Biochemist: The binder covers a sheet of this UbiC transcription regulator-associated domain-containing protein, from unclassified Syntrophobacterales, including an exposed strand edge and nearby loops.

The target is MKAQGLEVETKLILKEIIEPDEEITAALKLTKPVRALKIQRLRIVKGEPMALQTAFMPANLCENLMKEDLESQSLNRLFQEQCNIRLSRSEIWIEAPIISKKEKKLLGNPRVPLFLAVVGVTFDQDDKPVRFSRGIFRGDRVRLKISDSSVFELDYSSLLG

The starting binder, an 86-residue miniprotein, is MIEIKLKKDGEVEVKADDDDDDDGSSIDIKSAKVYIKDGKIIVRIIVDANENFDYDDYSEGMEALLRLARVLLKFADRVKTKIEYE

Backbone model:
Amino acid sequence: MKAQGLEVETKLILKEIIEPDEEITAALKLTKPVRALKIQRLRIVKGEPMALQTAFMPANLCENLMKEDLESQSLNRLFQEQCNIRLSRSEIWIEAPIISKKEKKLLGNPRVPLFLAVVGVTFDQDDKPVRFSRGIFRGDRVRLKISDSSVFELDYSSLLG
Amino acid sequence: MIEIKLKKDGEVEVKADDDDDDDGSSIDIKSAKVYIKDGKIIVRIIVDANENFDYDDYSEGMEALLRLARVLLKFADRVKTKIEYE
């Protein structure tokens, strides 16, 4: 009944430097030898796993990140505070995913398996990509509320499903 | 609160803000588009990246973004619009 600030617990699943595949290499515009820091985090709200997020960034972008508390800190905040990287924008793609059995288990095997995949790239002020991320979010817990103040010119009733 | 505006050129303008801050708000969505690729409905969003909002975080702002995406995905699916496949 307290409806404000989310208290989010984060569990660090993975932190390692890898040689990424072609998709990630292209998204980050890496040059050889290609190496990326891969971080995977599980977000837990009120004891329920809500999101599994995997992020990739150039391995030599900022060595200080390996030393930081990645369970409690925002990557955007760390980029600016620890790496002196000024961010510009994120380009994000969202869809209903096919998720693996492992991903579903990490997300608590929900009774209503409604998920959203969020894939995106974040750029700095020089339009250089600094992070590629893929997140799987439980969509069944995101409350859908559509205000009657919508200015959408399409069929209004179809938004209230 | 989420406001959705369909612009003349087919782009969708989306505005989402905190209830207590409506002078620039914590999420600044620059554009949102819905399209079909390989039989899937995809929502593409461009948003400012700053220390107050990170789509790779879990926050009230991210929940707002996900609500918008669900609305757009549900809308495209239900109305069966004749969207050209690419």

Structural biologist: All structures and binding outcomes here are computed predictions, not measurements. Each design makes swaps in the best binder so far, the reference.

Biochemist: Leu66, in the binder's helix, rests against target Leu116, Phe137 and Val142. Should leucine 66 to asparagine raise or lower binding?

Structural biologist: Lower it sharply, the prediction says. No reliable pose emerges, probably because a polar amide suits that greasy patch poorly.

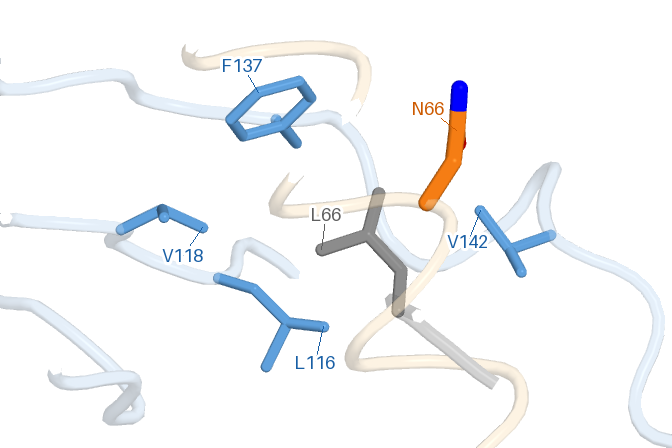
Leucine 66 to asparagine, overlaid on the reference pose near target Leu116, Phe137 and Val142, with old side chain gray, new orange and target blue. In every panel, a dashed line is a polar contact in that particular model; the text counts only contacts that most of the models share.

Biochemist: Helix residue Arg70 hydrogen-bonds to the target's Gly139 backbone. True or false: arginine 70 to lysine weakens binding.

Structural biologist: True, as predicted, and the placement becomes uncertain. Positive charge alone apparently cannot replace arginine's broad, flat tip.

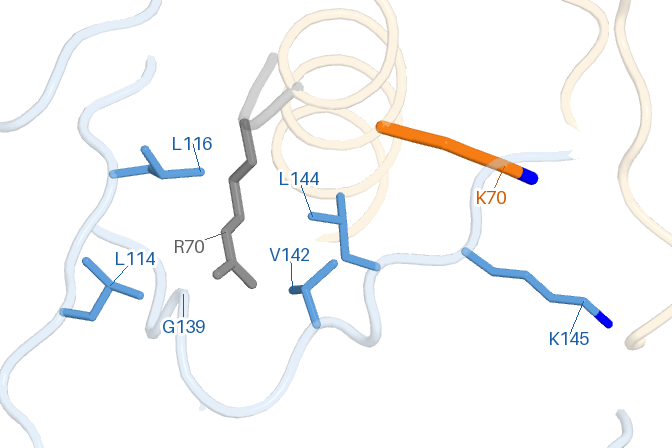
Arginine 70 to lysine, overlaid on the reference pose near target Gly139 and Val142.

Biochemist: The binder's loop sets Tyr58 among target Leu6, Val8, Arg43, Val45, Met50, Ala51 and Phe137. Does tyrosine 58 to phenylalanine make a better or worse binder?

Structural biologist: A worse one, computationally, with no dependable pose. The hydroxyl may matter, though it has no evident partner.

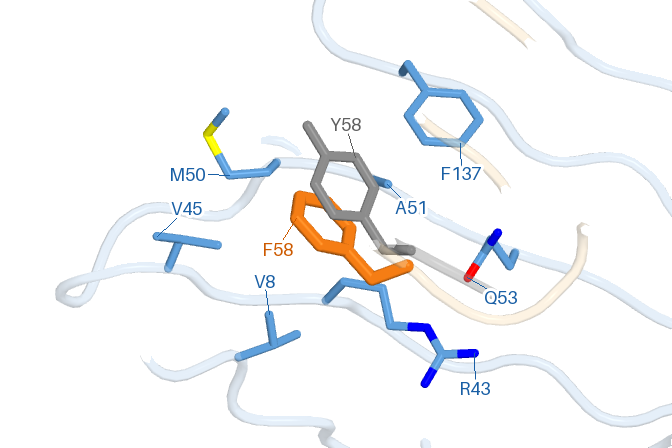
Tyrosine 58 to phenylalanine, beside target Arg43, Met50 and Phe137.

Biochemist: Binder Ala49 pairs backbones with target Ser88, Asp56 bonds to target Arg41, Arg43, Gln53 and Ser133, and Arg78 has no steady partner. Where do alanine 49 to tyrosine, aspartate 56 to tryptophan and arginine 78 to serine take binding?

Structural biologist: Far down, in the prediction, without a credible pose. Tryptophan could disrupt the aspartate's polar network, but the swaps can't be separated.

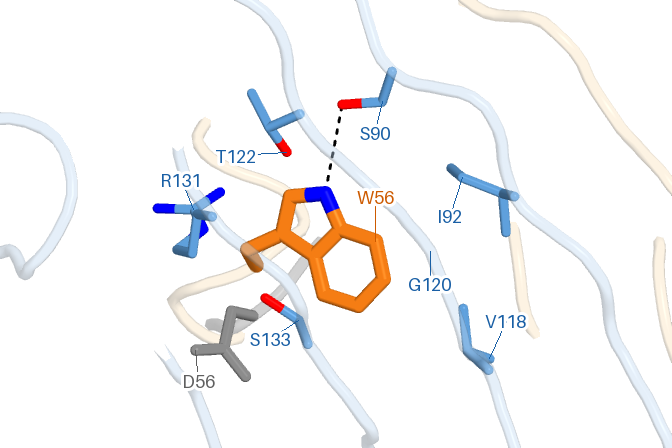
Aspartate 56 to tryptophan, near target Arg131 and Ser133.

Biochemist: Binder Arg44 lies against target Trp93, Asp57 salt-bridges target Arg43, and Leu66 occupies its greasy patch. True or false: arginine 44 to methionine, aspartate 57 to leucine and leucine 66 to lysine together weaken binding.

Structural biologist: True, and the predicted loss is large. The complex is unresolved; losing a salt bridge or burying a charge could be responsible.

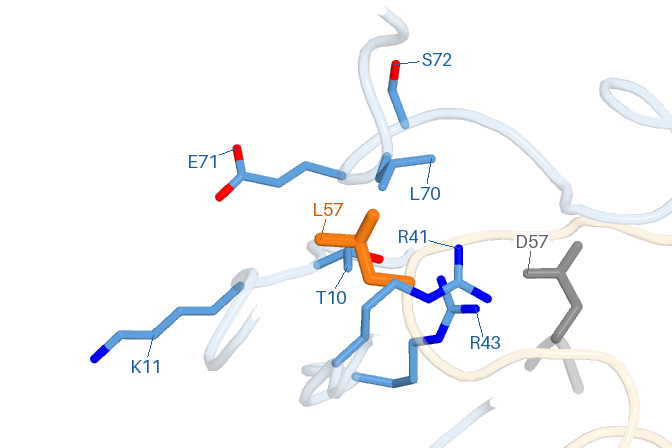
Aspartate 57 to leucine, overlaid on the reference pose near target Arg41 and Arg43.

Biochemist: Take that strand position against target Trp93 alone. Is arginine 44 to histidine better or worse?

Structural biologist: Much better, by prediction, and it becomes the reference. His44 keeps Trp93 and adds a hydrogen bond to target Glu91. A compact polar ring seems to serve both neighbours, despite some contacts lost elsewhere.

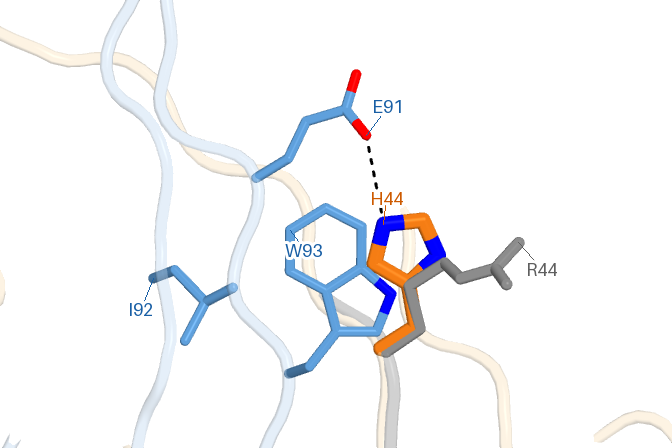
Arginine 44 to histidine, beside target Glu91 and Trp93.

Biochemist: Binder Tyr58 still occupies its pocket. With His44 present, should tyrosine 58 to phenylalanine raise or lower binding?

Structural biologist: Lower it greatly, the model suggests, again with no trustworthy pose. The improved strand apparently cannot compensate.

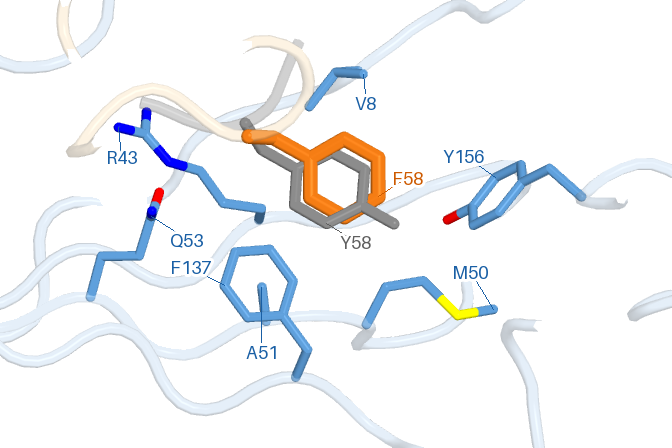
Tyrosine 58 to phenylalanine, near target Val8, Arg43 and Phe137.

Biochemist: Loop residue Tyr55 touches target Ser90, Ile92, Val118, Gly120 and Ser133, and hydrogen-bonds to the target's Gly120 and Val121 backbone. True or false: tyrosine 55 to isoleucine weakens binding.

Structural biologist: False; predicted binding improves, making this the reference. Ile55 gives up those bonds but keeps Ile92, Val118 and Ser133, while binder Phe53 gains target Ile92. A smaller hydrophobe may let the loop settle better.

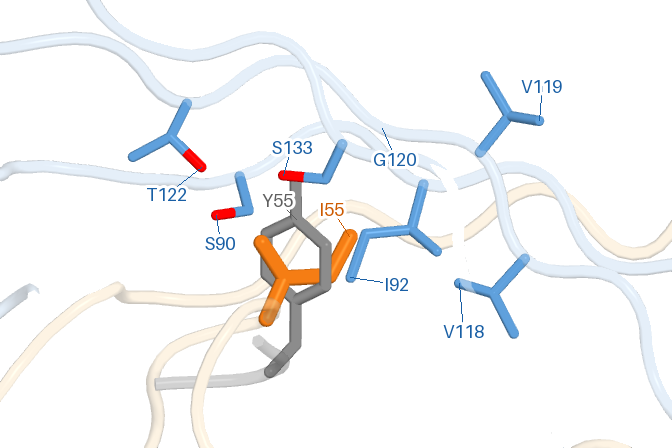
Tyrosine 55 to isoleucine, among target Ile92, Val118 and Ser133.

Biochemist: Binder His44 engages target Glu91 and Trp93, Asp54 bonds to target Asn76 and Arg131, and Glu60 grazes the target's N-terminal loop. Better or worse with histidine 44 to lysine, aspartate 54 to tyrosine and glutamate 60 to methionine?

Structural biologist: Far worse, as modelled, with no convincing placement. Losing the histidine ring or the Arg131 salt bridge might explain it, but neither is isolated.

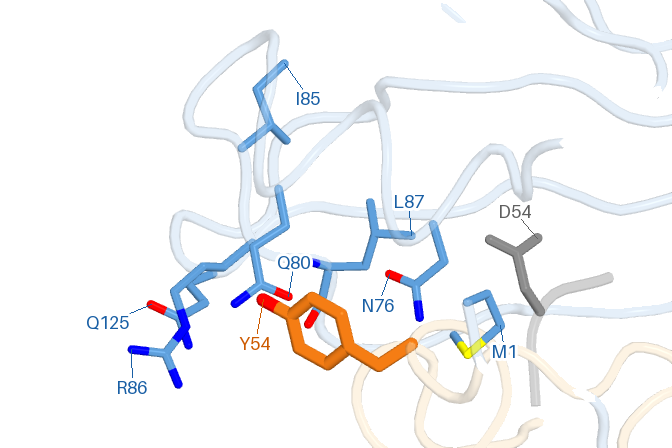
Aspartate 54 to tyrosine, overlaid on the reference pose near target Asn76 and Leu87.

Biochemist: The binder's Ser59 only brushes target Leu6. Should serine 59 to leucine raise or lower binding?

Structural biologist: Lower it steeply, in the prediction, leaving no settled pose. That faint contact doesn't explain it; perhaps serine helps the loop turn into the helix.

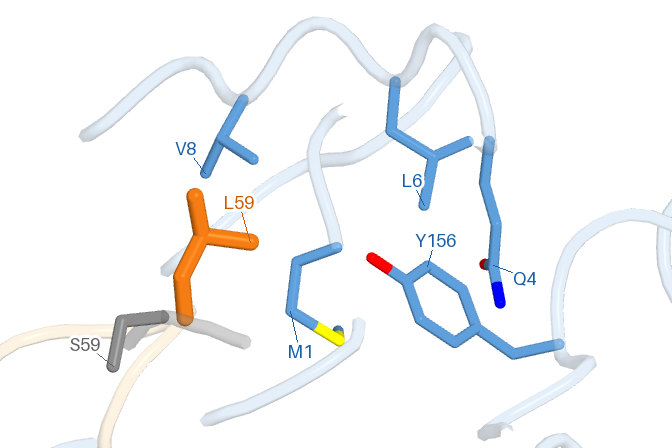
Serine 59 to leucine, near target Gln4 and Leu6.

Biochemist: Binder Asp48 skims target Ser88 and Arg89, Arg70 meets target Leu116 and Gly139, and Arg78 remains unpartnered. True or false: aspartate 48 to leucine, arginine 70 to tyrosine and arginine 78 to glutamate weaken binding.

Structural biologist: False; binding is expected to improve, and all three enter the reference. Tyr70 trades the old contacts for target Leu114, Val142, Arg143 and Ile146, while Leu48 still only skims and Glu78 stays free. The ring's packing is a plausible cause, though it isn't tested alone.

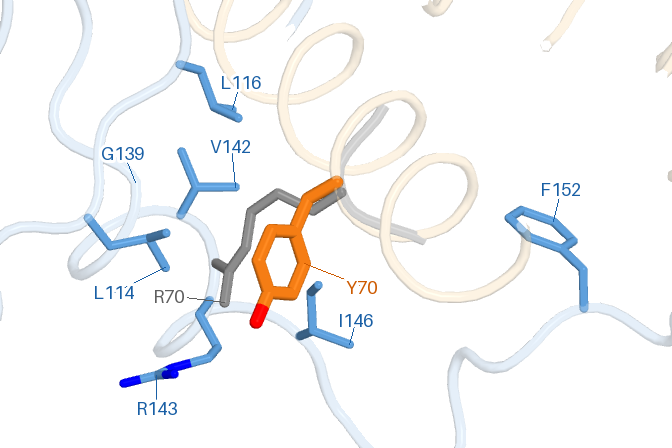
Arginine 70 to tyrosine, among target Leu114, Val142, Arg143 and Ile146.

Biochemist: Binder Val47 pairs backbones with target Ser90, Ile55 contacts target Ile92 and Val118, and Tyr58 fills its pocket. Better or worse with valine 47 to arginine, isoleucine 55 to lysine and tyrosine 58 to leucine?

Structural biologist: Much worse, by prediction, with no reliable pose. Added charge near hydrophobic residues and the missing ring are both suspects.

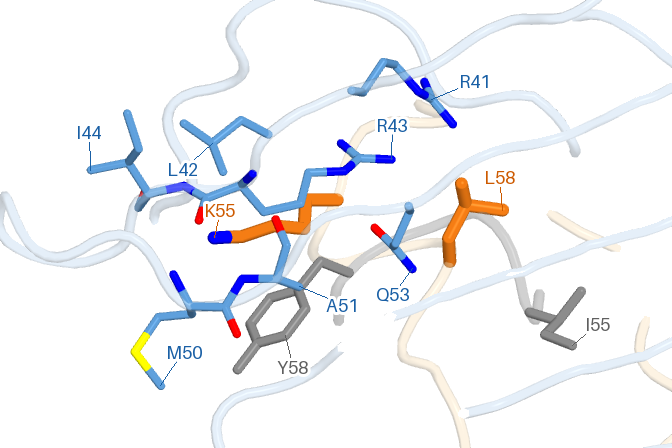
Tyrosine 58 to leucine and isoleucine 55 to lysine, overlaid on the reference pose near target Arg41, Arg43 and Gln53.

Biochemist: Glu60, at the start of the binder's helix, lightly touches target Gln4, Gly5 and Leu6. Should glutamate 60 to proline raise or lower binding?

Structural biologist: Neither; predicted binding is about level, so the reference stands. Pro60 nestles against Gln4 and Leu6, while binder Tyr58 loses target Met50. Helix starts often tolerate proline.

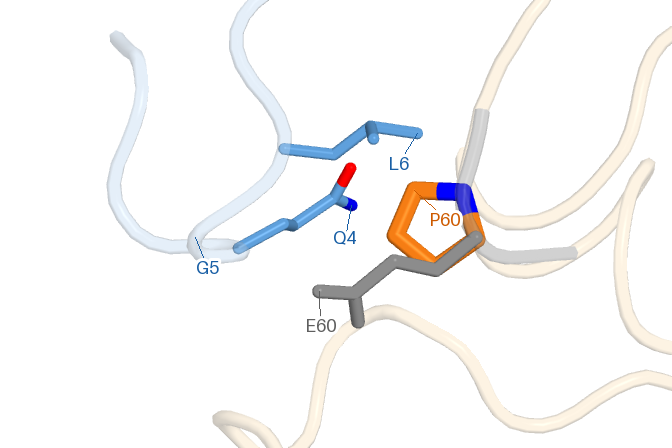
Glutamate 60 to proline, beside target Gln4, Gly5 and Leu6.

Biochemist: The reference's Tyr58 retains its original neighbours. True or false: tyrosine 58 to phenylalanine weakens binding here.

Structural biologist: True, the model says. This time Phe58 is placed and touches the same residues, though binder Asp56 loses target Ala55. The contacts leave the preference for tyrosine largely unexplained.

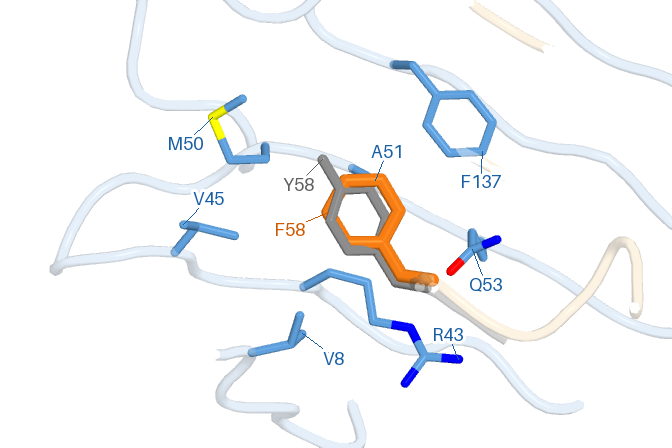
Tyrosine 58 to phenylalanine, among target Val8, Val45, Met50 and Phe137.

Biochemist: Helix residue Lys82 has no lasting target contact. Is lysine 82 to glutamine better or worse?

Structural biologist: Neither; it is predicted to be comparable and isn't kept. Gln82 is equally unengaged, which probably explains the tolerance.

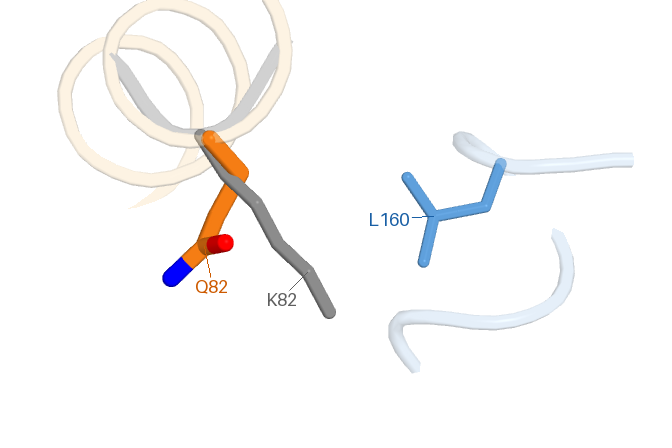
Lysine 82 to glutamine, with target Leu160.

Biochemist: Binder Leu66 still meets target Leu116, Phe137 and Val142. Should leucine 66 to phenylalanine raise or lower binding?

Structural biologist: Lower it substantially, according to the prediction. Phe66 loses Val142, although binder Val47 gains packing with target Ser90 and Ile92. Since asparagine also fares badly, this patch seems to need leucine's shape as well as its greasiness.

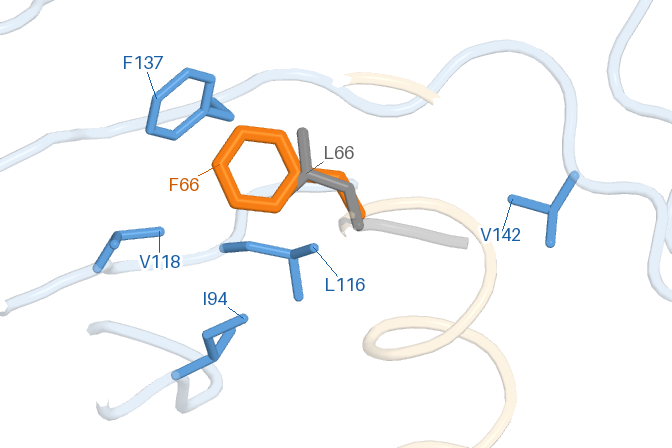
Leucine 66 to phenylalanine, near target Leu116, Phe137 and Val142.

Biochemist: Which design is best overall?

Structural biologist: The one carrying His44, Leu48, Ile55, Tyr70 and Glu78, with a confident modelled interface and far better predicted binding than the start.

Its sequence is MIEIKLKKDGEVEVKADDDDDDDGSSIDIKSAKVYIKDGKIIVHIIVLANENFDIDDYSEGMEALLRLAYVLLKFADEVKTKIEYE

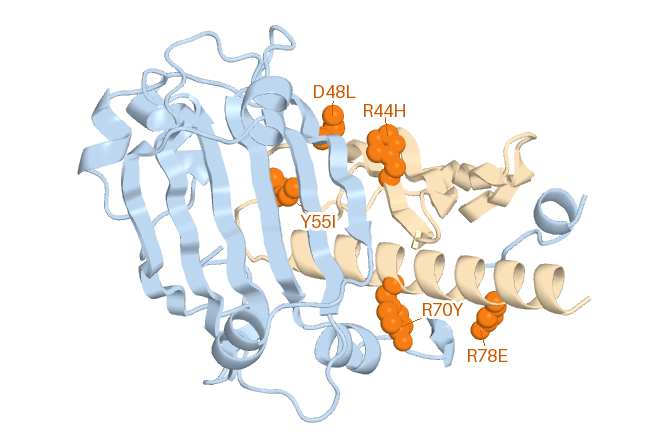
The final complex, with target pale blue, binder pale orange and side chains changed from the start as orange spheres.

Biochemist: So what does this target want?

Structural biologist: The predictions favor a binder strand pairing with target Ser88 through Ile94, with histidine at 44 facing Glu91 and Trp93. In the binder's loop they favor isoleucine at 55, tyrosine at 58 and serine at 59. Aspartates 54, 56 and 57 complement target Arg41, Arg43 and Arg131, though none is swapped alone. The helix does best with leucine at 66 and, less certainly, tyrosine at 70, while proline at 60 and glutamine at 82 are tolerated. The predictions argue against phenylalanine at 58, leucine at 59, lysine at 70, and polar or bulkier side chains at 66.